# Mutating a minibinder against TsaE

The binder covers a surface of TsaE where strands, loops and a helix meet, presenting aromatic side chains, charged groups and exposed backbone. This target is the tRNA threonylcarbamoyladenosine biosynthesis protein from the Parcubacteria group.

Target sequence: MEYLTNSAEGTKTAAKKIIIKLLKRPHQGALVLVLVGELGAGKTTFVQGLAKTLGVKEKILSPTFVIQKRFMIYDLRFKNKFKNLYHLDCYRIENAKNLAGLGLEEILKDKKNLVVIEWAERVANILPADTVWLNFQHKGGDKRKITI

Starting minibinder, 75 residues: MTRAERFALRDPAVREVLDDIEALARDLREGKITRDQSLRQAHIAIGEGERRNGVRFSRDQLLALRAAIEELAEQ

The predicted pose of the binder on its target:
């Protein structure tokens, strides 16, 4: 499935469409999304659109030096299925001690959690098999492609 | 793929992982695995490559390996 977008608002609309579709799927633990793509390919804008759709009240910023942020989900349509949005950037995870300090395995087991992960290489081996992989590409100018 | 990304692929530990990624891309083109499976398995291979070689790949090395996944998956 591909989404071609020409603006930040287009990317946020794609995030809304994607999460609405994904909420209809059964999942055993957390709903896990891995975002793959280079800097500026639309990943942060996507998370902003996702957070807006979920009724998150906080402003979403790029997780440059913060490994993990947790946000409460308030939208009436989604709050019965999910309580928390977790946004992780795993680039700086160095060892099992860092991973244990994040509580990631507990987060992944809880089906009330929606988890968005960037730079997943160092944690990919523990992600659920039903993890959703999104690929983000520049397509020139303001154009982006999201492949699910 | 950028010039920095191509240079990053010269490292022997990175090239070992690239060989694994090329095999995954071939399996994807032949319909033996799905796109999601190829991305997951490539990410696992990268993390295992770090552990096996006792190294931490740089940002440029990780980006080069990601570019290989995307480039080969679109063939």
């Amino acid at each position: 499935m591909e989404y071609l977008t020409n603006s930040a608002e287009g990317t946020k609309t794609a995030a809304k469409k994607i999460i609405i579709k994904l909420l209809k799927r059964p999942h055993q633990g957390a709903l896990v999304l891995v975002l793959v793509g280079e800097l500026g390919a639309g990943k942060t804008t996507f998370v902003q659109g996702l957070a807006k759709t979920l009724g998150v009240k906080e402003k979403i910023l790029s997780p440059t030096f913060v490994i993990q942020k947790r946000f409460m989900i308030y939208d009436l349509r989604f709050k019965n299925k999910f309580k928390n949005l977790y946004h992780l950037d795993c680039y700086r995870i160095e060892n099992a001690k860092n991973l244990a300090g994040l509580g990631l395995e507990e987060i992944l087991k809880d089906k009330k959690n929606l988890v968005v992960i960037e730079w997943a290489e160092r944690v990919a081996n523990i992600l659920p098999a039903d993890t959703v992989w999104l690929n983000f590409q520049h397509k020139g100018g303001d154009k982006r492609k999201i492949t699910i | 793929m950028t010039r920095a990304e191509r240079f990053a692929l010269r490292d022997p530990a990175v090239r070992e992982v690239l060989d694994d990624i090329e095999a995954l891309a071939r399996d994807l083109r032949e319909g033996k695995i799905t796109r999601d499976q190829s991305l997951r398995q490539a990410h696992i291979a990268i993390g295992e490559g770090e552990r096996r070689n006792g190294v931490r790949f740089s940002r440029d090395q990780l980006l080069a390996l990601r570019a290989a996944i995307e480039e080969l998956a679109e063939q």

Binder helix 3 lies across target Trp133, Glu121 and Ala124, while helix 4 meets target Tyr91 and Trp119. All structures and changes in binding are computational predictions, unconfirmed by measurement. Each variant mutates the incumbent, the best binder design so far.

## H43N

H43N is predicted to bind far worse. In helix 3, His43 rests against target Val36, Ala120, Glu121 and Trp133; with asparagine, the binder cannot be placed reliably. A smaller, polar side chain probably fills this largely nonpolar site poorly.

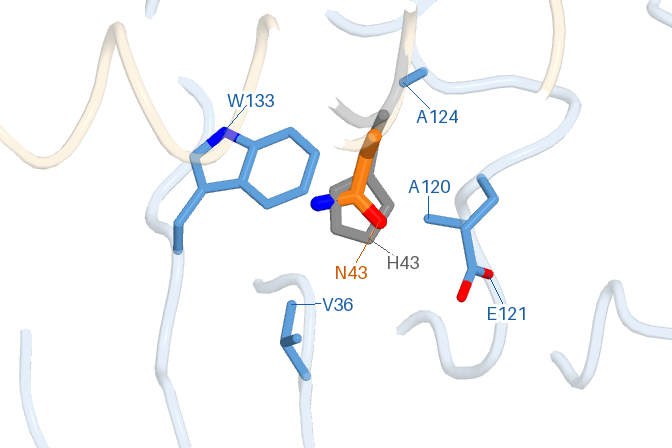
H43N beside target Val36, Ala120 and Trp133, with the old side chain gray, the new one orange and target residues blue. Only one of the repeated predictions is pictured each time, with dashes for its possible hydrogen bonds; the description keeps to bonds found in a majority of the models.

## R35T and R40W

Together, R35T and R40W rank far worse. Binder Arg35 hydrogen-bonds to the target backbone at Trp133 and Thr147, and binder Arg40 does so at target Leu127 while leaning on Trp133. The variant has no dependable pose. Losing these helix 3 bonds may be responsible, but the two effects cannot be separated.

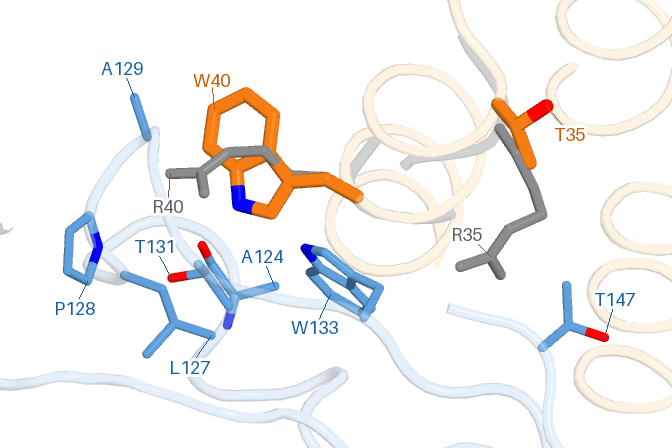
R35T and R40W, overlaid on the earlier design's pose, near target Leu127, Trp133 and Thr147.

## R66K and E70Q

The helix 4 pair R66K and E70Q is predicted to be neutral, so the incumbent stays. Lys66 preserves arginine's salt bridge to target Glu121 and its contact with target Trp119. Gln70 hydrogen-bonds to target Asn135, which glutamate only grazes, while binder Arg59 loses its packing against Trp119. These modest changes may cancel.

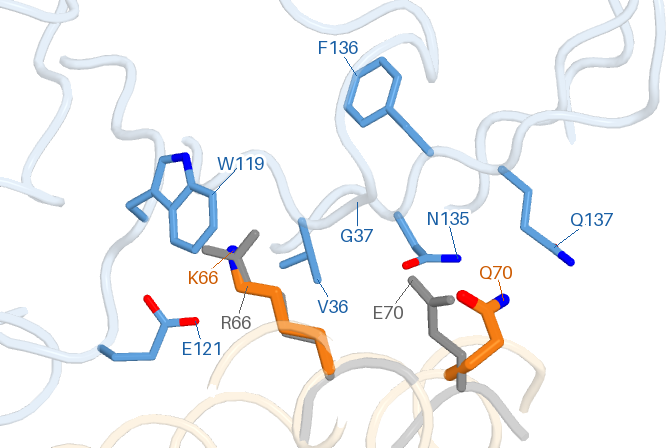
R66K and E70Q with target Trp119, Glu121 and Asn135.

## R40I

The predicted effect of R40I is strongly negative. Isoleucine's short, branched side chain cannot reproduce arginine's hydrogen bond to the backbone of target Leu127, and no convincing complex emerges. Hydrophobicity beside target Trp133 seems insufficient here.

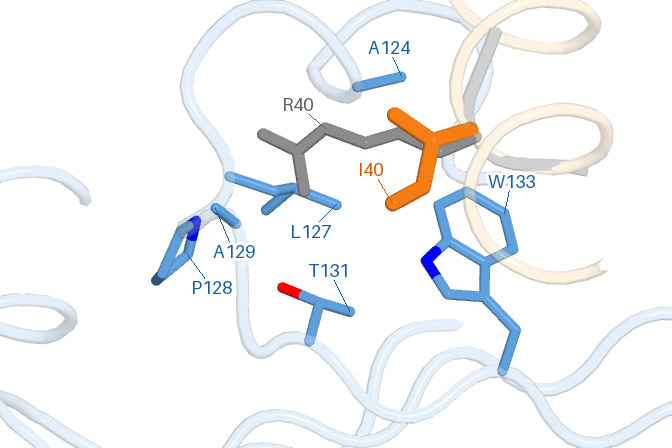
R40I near target Leu127 and Trp133.

## G47Y

G47Y ranks far worse. Gly47, in helix 3, just brushes target Glu121, and the tyrosine variant's placement is uncertain. A bulky ring probably cannot fit where the helix passes so near the target.

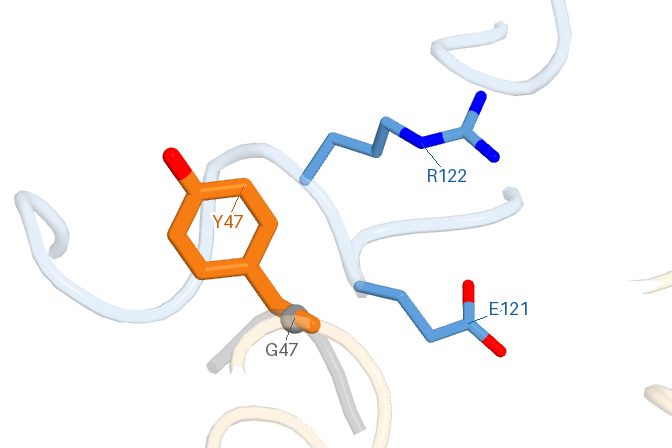
G47Y beside target Glu121 and Arg122.

## H43F

H43F is predicted to bind better and becomes the incumbent. Phenylalanine touches the same target residues as histidine: Val36, Ala120, Glu121 and Trp133. Elsewhere, binder Arg56 stops packing against target Glu94. Considered alongside asparagine, this suggests that the site rewards a ring, particularly one with no polar atoms to bury.

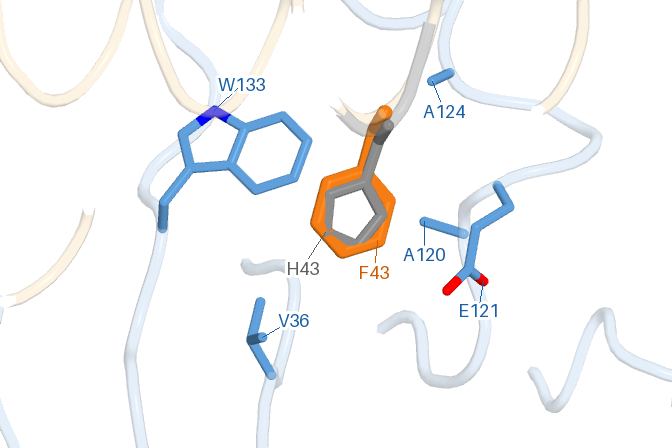
H43F among target Val36, Ala120, Glu121 and Trp133.

## R40M and R51Y

Combining R40M with R51Y is predicted to be highly deleterious. Methionine is long and flexible but cannot donate arginine's hydrogen bond to target Leu127, and the model finds no reliable arrangement. Binder Arg51 only skims target Arg122 and Asn125, making position 40 the likelier cause, although the tyrosine may contribute.

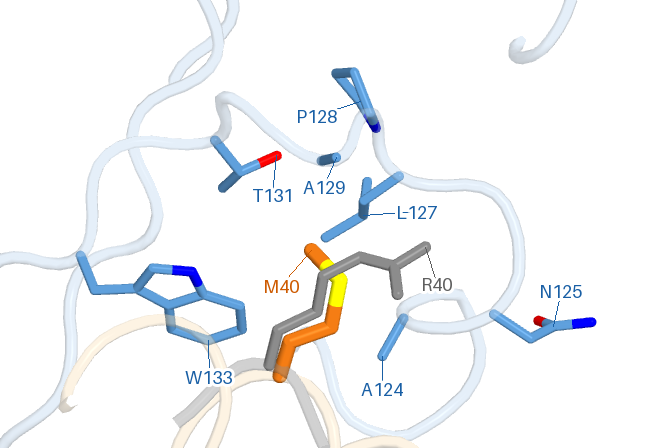
R40M near target Ala124, Leu127 and Trp133.

## R40E

With R40E, the design ranks far worse. Arginine's hydrogen-bond donors give way to a negatively charged carboxylate, a poor partner for backbone oxygens such as that of target Leu127. This mismatch plausibly explains why the binder's position becomes uncertain.

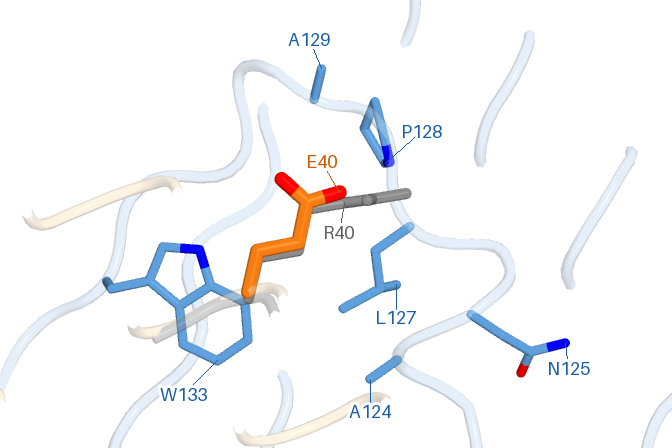
R40E, superimposed on the earlier design's pose, near target Leu127 and Trp133.

## I44A

I44A has a large negative predicted effect. Ile44, in helix 3, covers Ala124 and Asn125 on the target helix, whereas the alanine variant yields no trustworthy complex. A lone methyl group is probably too short to bridge the two helices.

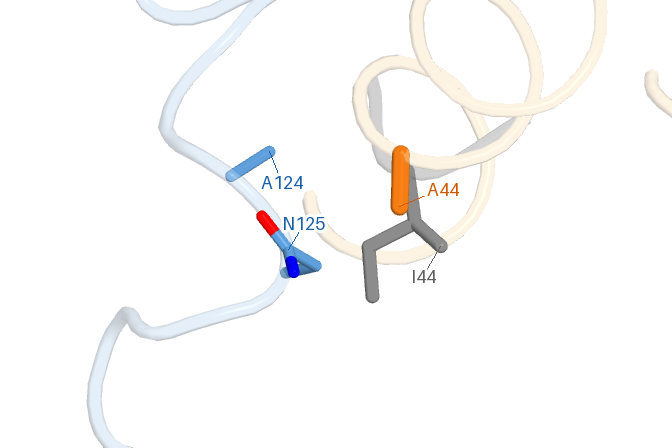
I44A opposite target Ala124 and Asn125.

## D36N and R66Q

D36N with R66Q is predicted to be beneficial, and both are carried forward. Binder Asn36 keeps aspartate's contact with target Trp133. Binder Arg66 forms a salt bridge with target Glu121 and contacts target Gly37 and Trp119, but also lies near the target's positively charged Lys43. Glutamine exchanges all this for a hydrogen bond to Glu121.

Hydrogen bonds also appear between the binder's Arg59 backbone and target Tyr91, and between binder Glu70 and target Gln137. Relief of charge repulsion may help, though neither mutation is tested alone.

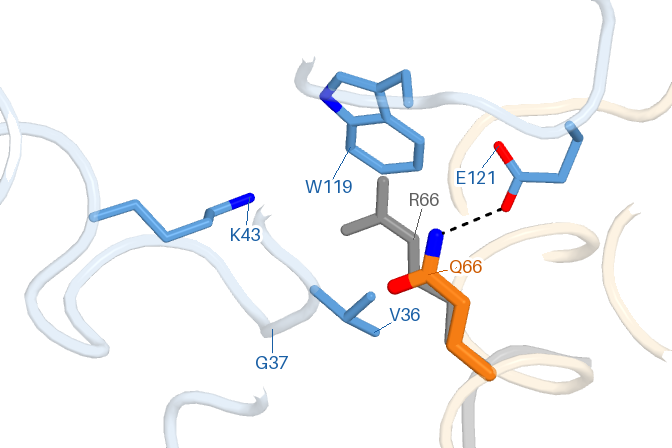
R66Q with target Lys43, Trp119 and Glu121.

## G47A and E50N

The variant carrying G47A and E50N is predicted to bind far worse. In helix 3, Glu50 lies against target Arg122 and forms a salt bridge that neutral asparagine cannot make. Alanine adds a methyl group near target Glu121. The missing charge pair is a plausible cause, but without a credible pose or separate mutations, that remains an inference.

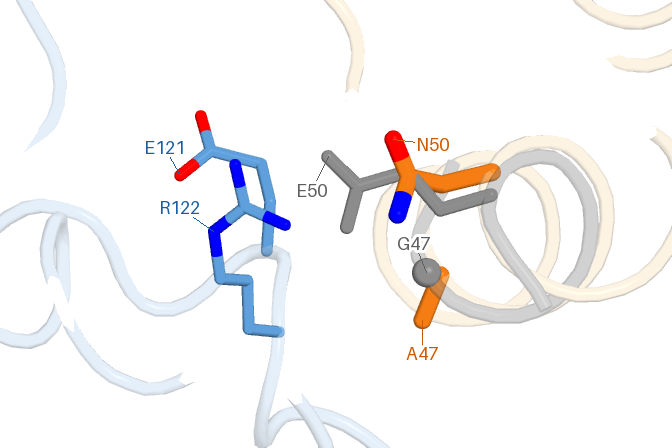
G47A and E50N beside target Glu121 and Arg122.

## R35L and R40S

R35L plus R40S ranks worse. Leu35 gives up hydrogen bonds to target Trp133, Asn135 and Thr147, and scarcely reaches the last. Ser40 still touches target Trp133 but loses the bond to target Leu127, and binder Glu70 no longer packs against target Gln137. The lost bonds probably matter, although a modelled complex survives without either arginine.

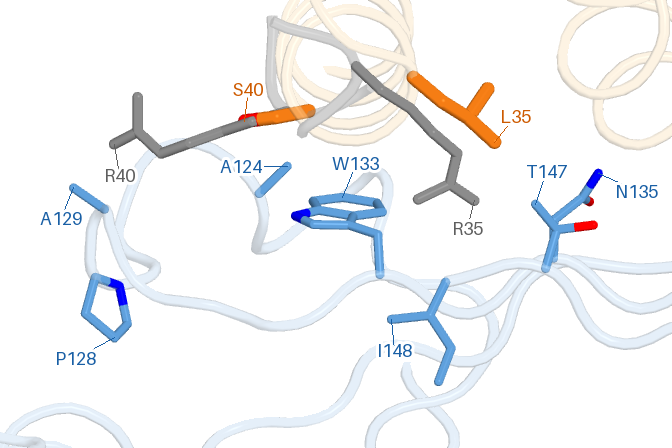
R35L and R40S with target Trp133, Asn135 and Thr147.

## L63E

L63E ranks about level with the incumbent and is not kept. In helix 4, glutamate retains leucine's contact with target Trp119 and hydrogen-bonds to the backbone of target Leu39, but sits against the like-charged target Glu38. Among other shifts, binder Arg3 gains a salt bridge to Glu38, while the hydrogen bonds from binder Arg59 to target Tyr91 and binder Glu70 to target Gln137 disappear. Gains and losses apparently balance.

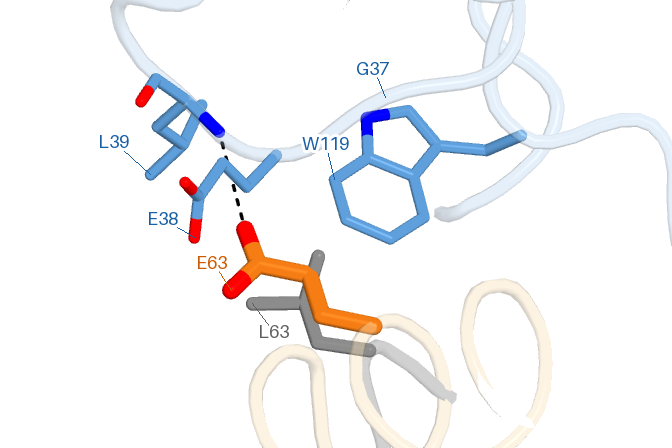
L63E near target Glu38, Leu39 and Trp119.

## R56A and F57H

For R56A with F57H, the predicted effect is strongly negative. Both lie in the loop between binder helices 3 and 4. Arg56 hydrogen-bonds to the target backbone at Tyr91 and Ile93, and the backbone of binder Phe57 bonds to target Arg122. Their replacements make only glancing contact with Arg122, and binder Arg59 and Glu70 lose hydrogen bonds too. The loop may therefore help seat helix 4.

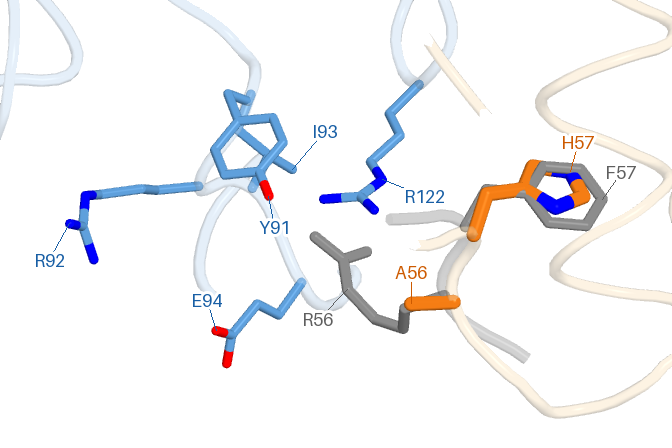
R56A and F57H with target Tyr91, Ile93 and Arg122.

## G47A and E70F

Paired, G47A and E70F are predicted to bind better, giving a new incumbent. Ala47 nestles against target Arg122, and Phe70 trades glutamate's hydrogen bond with target Gln137 for packing against target Val36 and Asn135. Binder Asn36 and Arg40 gain bonds to the target backbone at Thr131 and Ala124, respectively, while binder Arg35 loses its bonds to the target backbone.

Added nonpolar contact may explain the gain. Alanine is evidently tolerated at position 47 in this setting, which casts suspicion on E50N in the earlier pairing.

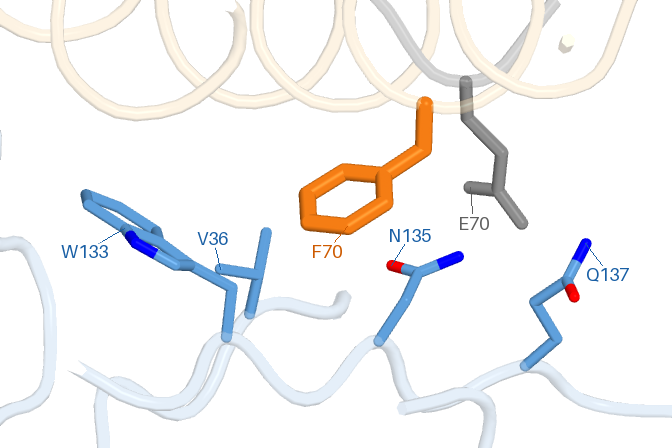
E70F near target Val36, Asn135 and Gln137.

## L9E and I44M

L9E with I44M ranks better, and both are retained. Position 9, in helix 1, has no persistent target contact as either residue. Met44 covers target Ala124 and Asn125 just as isoleucine does. Elsewhere, binder Glu5 is no longer near the like-charged target Glu38, and binder Leu62 loses contact with target Glu121. Flexible methionine may fit more snugly, but the contacts do not clearly explain the gain.

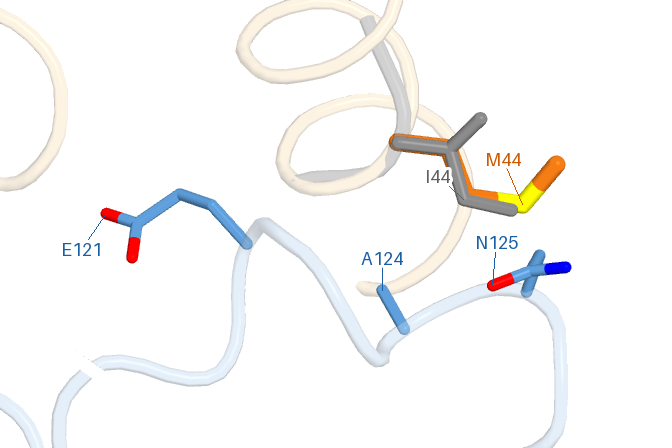
I44M opposite target Ala124 and Asn125.

## L9E, D36N, H43F, I44M, G47A, R66Q and E70F together

The last incumbent carries these mutations and is the best design overall. It ranks far better than the start, with a confidently predicted interface.

Final sequence: MTRAERFAERDPAVREVLDDIEALARDLREGKITRNQSLRQAFMAIAEGERRNGVRFSRDQLLALQAAIFELAEQ

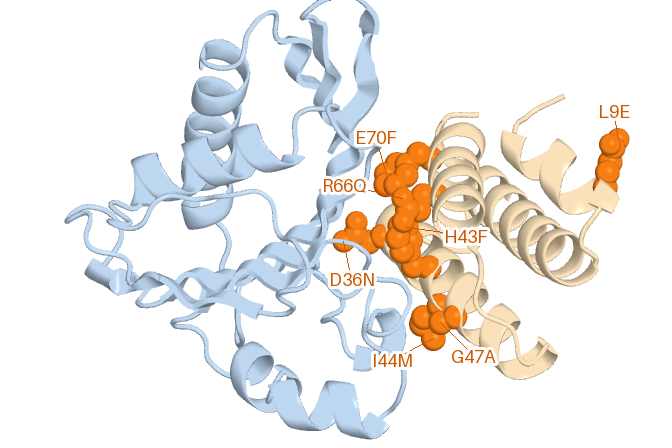
The whole final complex, with the target pale blue, the binder pale orange and side chains that differ from the start as orange spheres.

## What the predictions favor against TsaE

On binder helix 3, the predictions favor arginine at position 40, bonding to the target backbone around Leu127, and a nonpolar ring at 43, against target Val36 and Trp133. Position 44 suits a substantial hydrophobic side chain, and 47 a small one. Paired mutations also support keeping binder Glu50 opposite target Arg122 and preserving the binder's Arg56–Phe57 loop.

On helix 4, Arg59, Leu62 and Leu63 cover the patch formed by target Tyr91 and Trp119. The best design adds neutral glutamine at 66 and phenylalanine at 70, along with asparagine at 36 in helix 3, though each arrives with another mutation.

The predictions disfavor replacing Arg40, shrinking position 43 or 44, and crowding position 47. Extra hydrogen bonds alone need not improve predicted binding, especially when they bring like charges together or displace existing contacts.